# Substitutions in a minibinder against a NADAR family protein

A methionine in the C-terminal tail of the target, a NADAR family protein, offered a hydrophobic resting place at one edge of an otherwise highly charged site. An 85-residue helical minibinder was modelled against this surface. All structures and binding changes described here came from computational prediction, and none was measured experimentally.

Target sequence: MLRRSTCPPFAAEERATEPGLPGLRNDYPARISIGEVDYPSVAHAYWALSLARQEDHDAVASADSGAAAQEIAADAPRRDGWEHARTAVMTSLLRAKYDQHPELAEILLATNDATLLYEDVYSSFWGESGGRGRNWLGRLLELVRSELHTHRSGMPVL

Starting binder: SEALRRAAEIVEEAARFALRDDPGGVEGEREELREEVERVLAAGRYSRNALRQYLRAVMLRLLARHPDSPREHHLRVKRLISSVQ

A model of the two together, with the target as the first chain:
């Protein structure tokens, strides 16, 4: 579940409005193209790109769901340096998703400046649960949200 | 002009929280970012909201290069930027 913060113990000054934004979750079936490869969702792309071997990548990319993709990837070797690269990879995937799906970009922009909490009980790096976790998925969604707004306002980048 | 000075102050303060490592690289990275932001802001006039969103994109992108940064730094950067007039 992805939700806006209403009165969280760690972001009392941030406004929050609504629970549950399924189109903004990584397992939502929004196809994305990275180079010449199509993935059924961000989750498929993330887990497939984490793998050292091409056949494992292809098996994950073909999974029936983001959850299945993660399960398949769990049994396969990670590429070297993945822990160092994974945040940059996720950022690129999220940029691709919202560039390629304007309707989802509008949903993301409609969250305005709210703190986005990405619920995930399994990853304290990517998600938040019970006030704990680094919430990197929520933080990166907020980054992409601001990049979208900046691009639409016509401000020069560099 | 006052908006420009305030934006530069916010970038400086937020970078100090965002860049916890204190090797010379952290100091150089902060200085490069400040100079880049000042150059962009000197080149044009922008609405207050456009400026706030630009500063958020810049600073949150910086935080994303430091995945060990705690969530509190993310929230503090957002608070500082929300004060831009």
């Amino acid at each position: 579940m992805l939700r806006r913060s209403t009165c969280p113990p760690f972001a009392a000054e941030e406004r929050a409005t609504e629970p549950g934004l399924p189109g903004l979750r990584n397992d939502y079936p929004a196809r994305i193209s990275i180079g010449e490869v199509d993935y059924p969702s961000v989750a498929h792309a993330y887990w497939a790109l984490s793998l050292a071997r091409q056949e494992d990548h292809d098996a994950v990319a073909s999974a029936d769901s983001g959850a299945a993709a993660q399960e398949i990837a769990a049994d396969a070797p990670r590429r070297d340096g993945w822990e160092h690269a994974r945040t940059a990879v996720m950022t690129s995937l999220l940029r691709a998703k919202y560039d390629q799906h304007p309707e989802l970009a509008e949903i993301l922009l409609a969250t305005n400046d709210a703190t986005l909490l990405y619920e995930d009980v399994y990853s304290s790096f990517w998600g938040e649960s019970g006030g704990r976790g680094r919430n990197w998925l929520g933080r990166l969604l907020e980054l992409v949200r601001s990049e979208l707004h900046t691009h639409r306002s016509g401000m020069p980048v560099l | 002009s006052e908006a420009l000075r305030r934006a530069a102050e916010i970038v400086e303060e937020a970078a100090r929280f965002a860049l916890r490592d204190d090797p010379g690289g952290v100091e150089g990275e902060r200085e490069e970012l400040r100079e880049e932001v000042e150059r962009v802001l000197a080149a044009g006039r922008y609405s207050r909201n456009a400026l706030r969103q630009y500063l958020r994109a810049v600073m949150l992108r910086l935080l994303a290069r430091h995945p060990d940064s705690p969530r509190e730094h993310h929230l503090r950067v957002k608070r500082l930027i929300s004060s831009v007039q």

Initially, binder Tyr46, Ala50 and Tyr54 gathered around that methionine, Met155. Binder helix 3 lay along the target helix bearing Glu142, Leu143 and Glu147, while the following loop and helix 4 met target Arg134, Trp136 and Arg139. Each design was compared with the parent sequence, meaning the best one up to that point.

## L51D + R79D

L51D + R79D was predicted to be tolerated, without displacing the parent sequence. Binder residue 51, in helix 3, only grazed target Met155 as either leucine or aspartate, and residue 79, in helix 4, made no lasting contact. Their peripheral placement probably accommodated the negative charges.

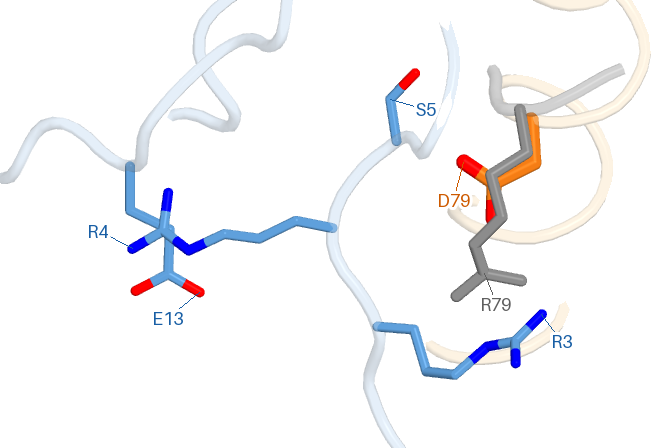
R79D is shown with target Arg3, Arg4, Ser5 and Glu13, with the old side chain gray, the new one orange and target residues blue. These views use one predicted model apiece and draw its polar contacts as dashes; the discussion ignores those that don't recur across predictions.

## R45D + H74F

A large loss was predicted for R45D + H74F. In binder helix 4, phenylalanine preserved His74's packing against target Arg139 but could not supply its hydrogen bond to target Glu142. Binder Gln53 and Arg71 also lost hydrogen bonds. Loop residue 45 stayed off the target, making histidine removal the likelier cause.

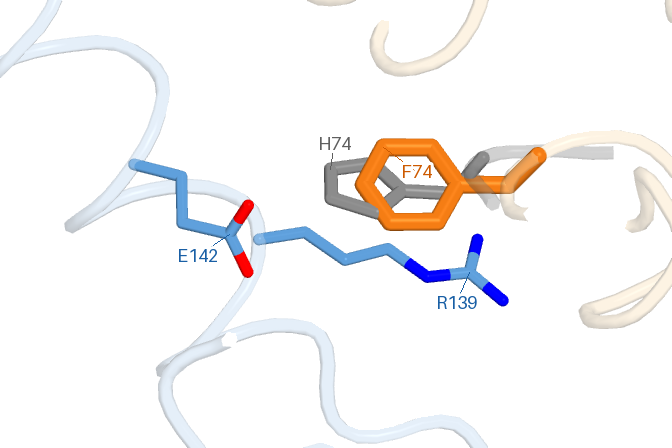
H74F is shown with target Arg139 and Glu142.

## L60F + D68V

L60F + D68V was predicted to be severely damaging. Binder Leu60 had rested against target Glu142 and Leu143, and loop residue Asp68 had formed a backbone hydrogen bond with target Arg134. The variant could not be placed reliably, so crowding by the ring and loop strain from the branched valine remained conjectures.

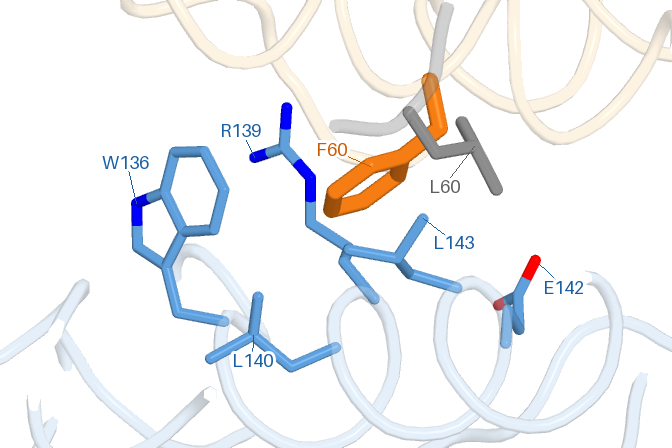
L60F is shown with target Trp136, Arg139, Leu140, Glu142 and Leu143.

## L51M + P67V

L51M + P67V brought a large predicted loss. Binder Pro67 had touched target Phe125, with backbone hydrogen bonds to Arg134 and Trp136. No dependable complex emerged. Since position 51 had accepted aspartate, suspicion fell on removing the proline, whose ring may have held the loop in shape.

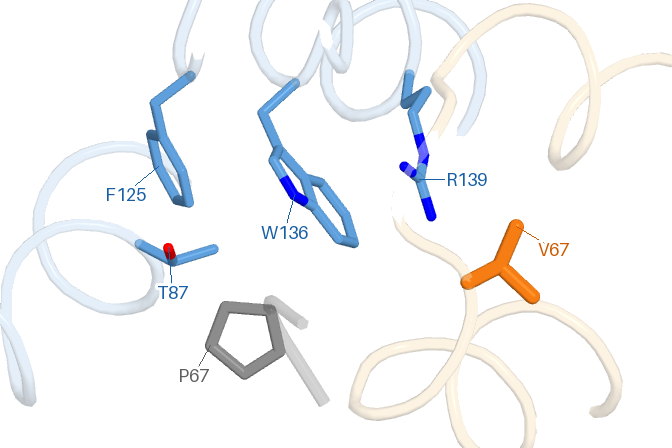
P67V is overlaid on the parent pose with target Thr87, Phe125, Trp136 and Arg139.

## A64E + R71F

A64E + R71F was predicted to be damaging. Where binder Ala64 had only brushed the target, glutamate hydrogen-bonded to target Ser92 and formed a salt bridge with Arg95. Binder Phe71 lay against target Arg134 and Trp136, lacking arginine's hydrogen bond to the Gly131 backbone. The binder shifted, separating its Ala50 from target Met155 and breaking its Arg56 salt bridge to target Asp113. The new polar contacts may have come at the expense of the overall fit.

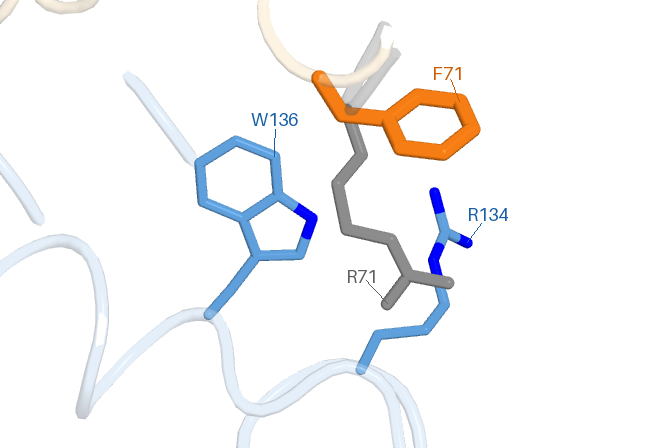
R71F is shown with target Arg134 and Trp136, the old binder overlaid on the new pose.

## L51P + D68P

The prediction for L51P + D68P was a heavy loss. Binder Leu51 had been marginal to the interface, but proline there could have disrupted helix 3. At position 68, it could have distorted the backbone that bonded to target Arg134. The model offered no trustworthy arrangement to distinguish these possibilities.

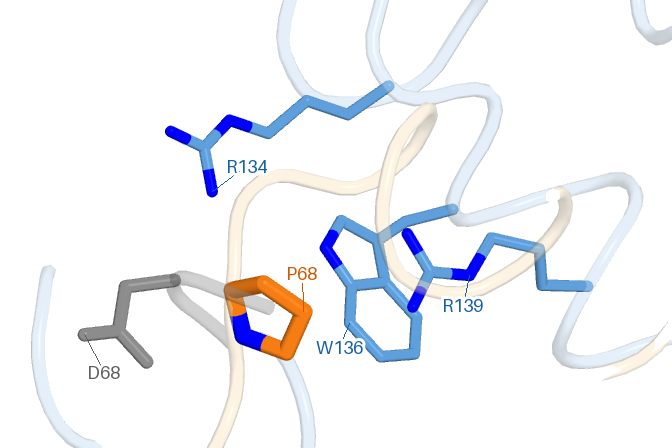
D68P is overlaid on the parent pose with target Arg134, Trp136 and Arg139.

## R71F + R79K

R71F + R79K was predicted to be advantageous and became the parent sequence. At the start of binder helix 4, Phe71 gave up the hydrogen bond to target Gly131, retained packing against Arg134 and Asn135, and added Leu117 and Arg139. A neutral ring plausibly suited this arginine-rich patch better than another positive charge. Binder Lys79 made no persistent contact, pointing to Phe71 without isolating it, and suggesting that Glu64 had contributed to the earlier loss.

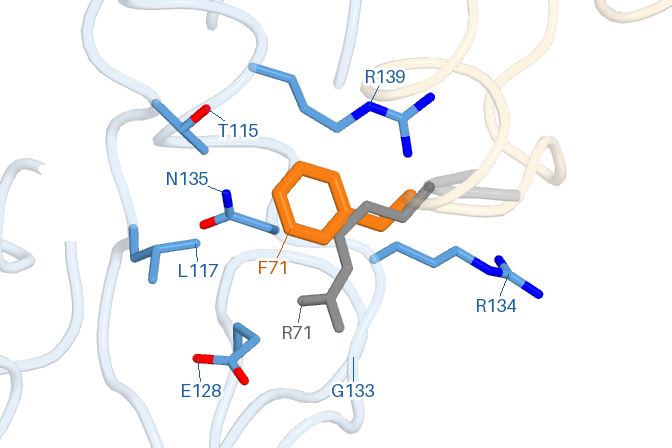
R71F is shown with target residues including Leu117, Arg134, Asn135 and Arg139.

## R61P + L63G

R61P + L63G was predicted to be highly damaging. Binder Arg61 had paired with target Glu147 and leaned on Leu143, while binder Leu63 skimmed target Trp136 and Arg139. Proline and glycine both tend to destabilize helices, so a weakened helix 3 could explain why no reliable binding mode appeared.

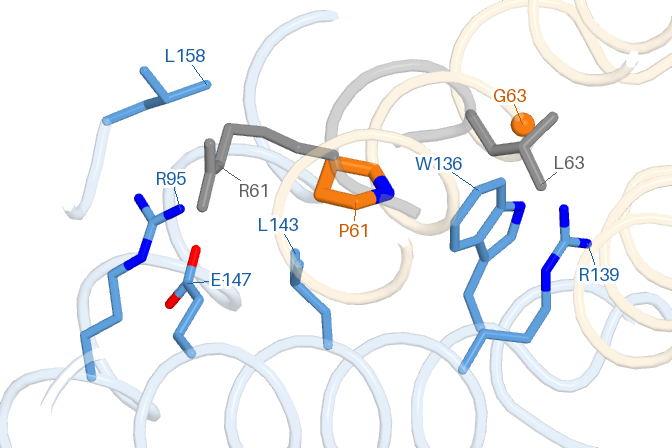
R61P + L63G is overlaid on the parent pose with target Arg95, Trp136, Arg139, Leu143, Glu147 and Leu158.

## Y46H + D68G

A large predicted loss followed Y46H + D68G. Binder His46 still met target Met155, and residue 68 still grazed target Arg134, so local contacts did not explain it. Elsewhere, helix 3 lost contacts with target Trp136, Glu147 and Thr150, perhaps because glycine loosened the adjoining loop.

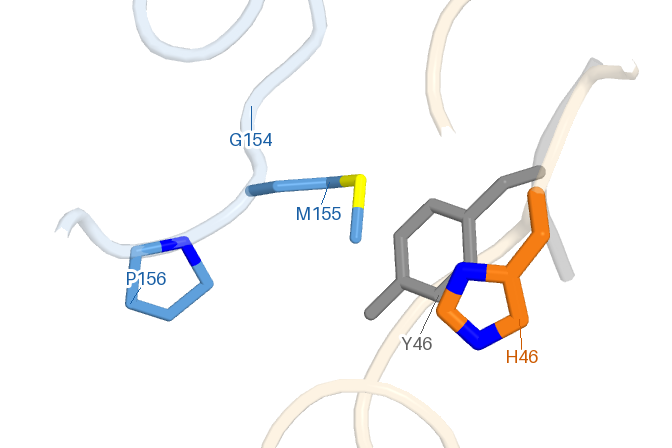
Y46H is shown with target Gly154, Met155 and Pro156.

## R61Y + A64L

R61Y + A64L gave a predicted gain and was carried forward. Binder Arg61 had formed a salt bridge with target Glu147 but sat near the like-charged Arg95. Tyrosine hydrogen-bonded to both and packed against target Leu143 and Leu158. Binder Leu64 met target Thr87, whereas the parent's alanine had touched Trp136. Binder Leu4 also reached the target's tail and binder Arg52 paired with target Asp113, although backbone hydrogen bonds to Thr150 disappeared. Reduced repulsion and fuller packing may both have helped.

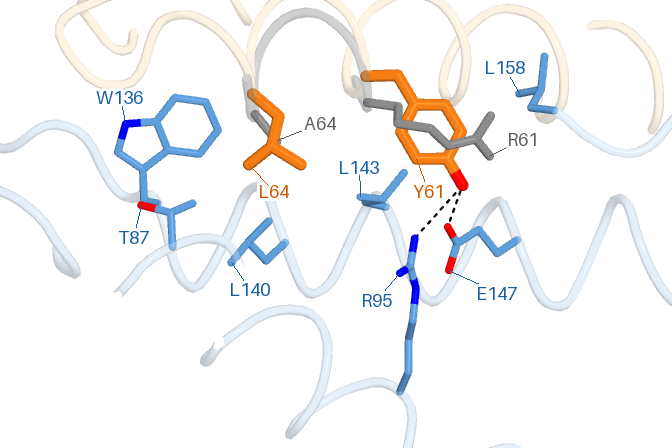
R61Y + A64L is shown with target residues including Thr87, Arg95, Leu143, Glu147 and Leu158.

## E29R + K79R

E29R + K79R was predicted to be advantageous and entered the parent sequence, restoring the original Arg79. Binder residue 29, in helix 2, had no stable target contact before or after. Residue 79 lost its packing against target Phe10, and binder Tyr61 lost its hydrogen bond to target Arg95. These contacts did not account for the gain.

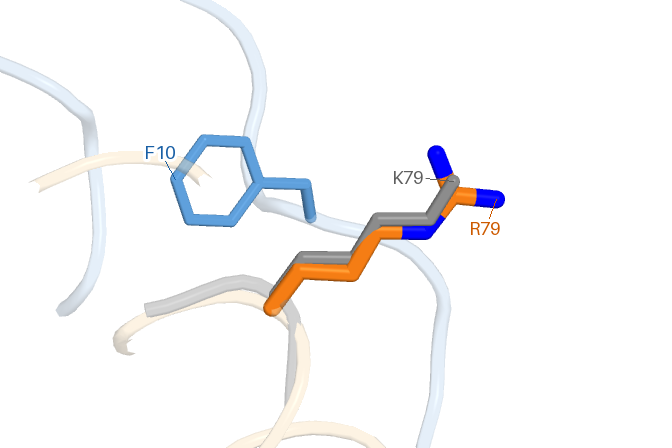
K79R is shown with target Phe10.

## Y54M + K78I

For Y54M + K78I, the predicted loss was large. Binder Tyr54 had spanned target Thr150, Met155, Pro156 and Leu158. Binder Lys78 had hydrogen-bonded to target Thr115 and the Asp113 backbone, and formed a salt bridge with Glu142. Methionine lacked the broad ring and isoleucine the charged amine, and either deficit could explain why the variant found no convincing placement.

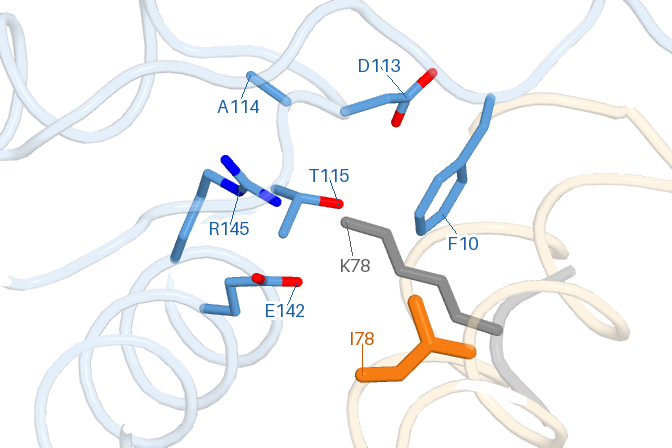
K78I is overlaid on the parent pose with target residues including Asp113, Thr115, Glu142 and Arg145.

## Y46R + N49Y

Y46R + N49Y was predicted to be strongly damaging. Binder Arg46 abandoned tyrosine's packing against target Met155. In helix 3, Tyr49 packed against and hydrogen-bonded to target His149, which asparagine had scarcely reached. That addition may have been too little to offset uncovering the methionine.

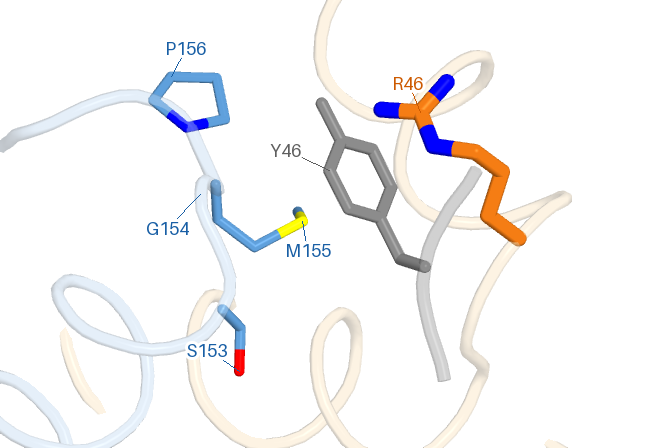
Y46R is shown with target Ser153, Gly154, Met155 and Pro156.

## Y46F + Q85L

Y46F + Q85L was predicted to be roughly neutral, and the parent sequence was retained. Binder Phe46 contacted target Met155 and Pro156, while terminal residue 85 remained unengaged. Tyrosine's hydroxyl therefore appeared dispensable at position 46.

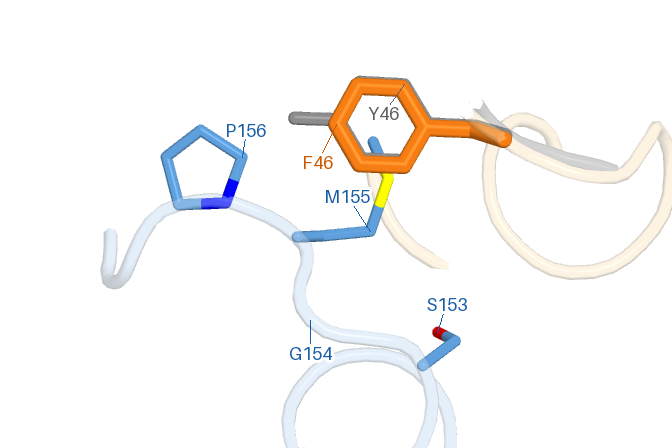
Y46F is shown with target Ser153, Gly154, Met155 and Pro156.

## P67S + K78A

P67S + K78A produced a steep predicted loss. Serine replaced the rigid binder proline beside target Phe125, and alanine removed the amine that engaged target Asp113, Thr115 and Glu142. No reliable complex was obtained, echoing earlier substitutions at both positions, although neither was changed alone.

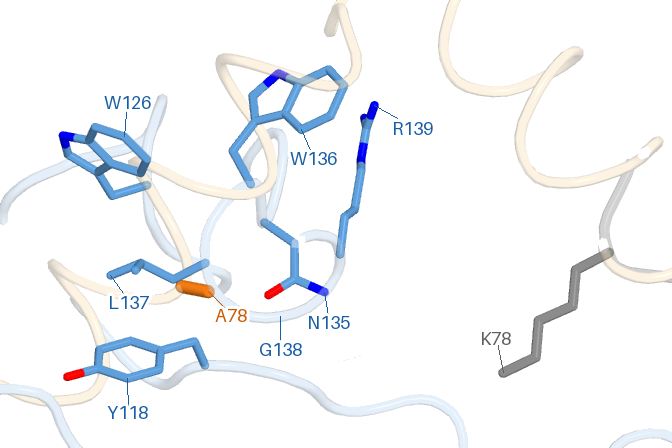
K78A is overlaid on the parent pose with target residues including Asn135, Trp136 and Arg139.

## E29R + R61Y + A64L + R71F

The best design carried E29R + R61Y + A64L + R71F, with a large predicted gain over the start and a confidently modelled interface.

Final binder: SEALRRAAEIVEEAARFALRDDPGGVEGRREELREEVERVLAAGRYSRNALRQYLRAVMLYLLLRHPDSPFEHHLRVKRLISSVQ

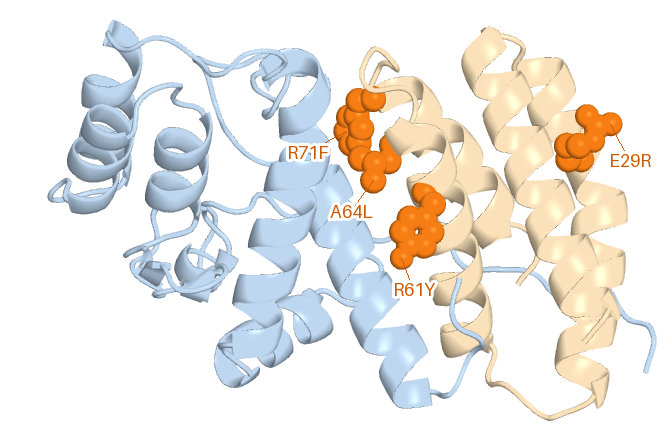
The final complex is shown with the target pale blue, the binder pale orange and side chains differing from the start as orange spheres.

Because substitutions came in pairs, individual preferences remained inferences. The predictions favored uncharged aromatic rings near the target's arginines, with binder Phe71 beside Arg134 and Arg139, and binder Tyr61 near Arg95 while bonding to Glu147. They also favored leucines at binder positions 60 and 64 against the target helices, and Tyr54 with tyrosine or phenylalanine at 46 around target Met155. Polar anchoring came from binder Arg52, Gln53 and Arg56 at target Asp113, and binder His74 and Lys78 at target Glu142.

The predictions disfavored designs with proline or glycine in helix 3, replacements for loop residues Pro67 or Asp68, arginine or histidine at 46, glutamate at 64, phenylalanine at 60, or nonpolar side chains at 74 and 78.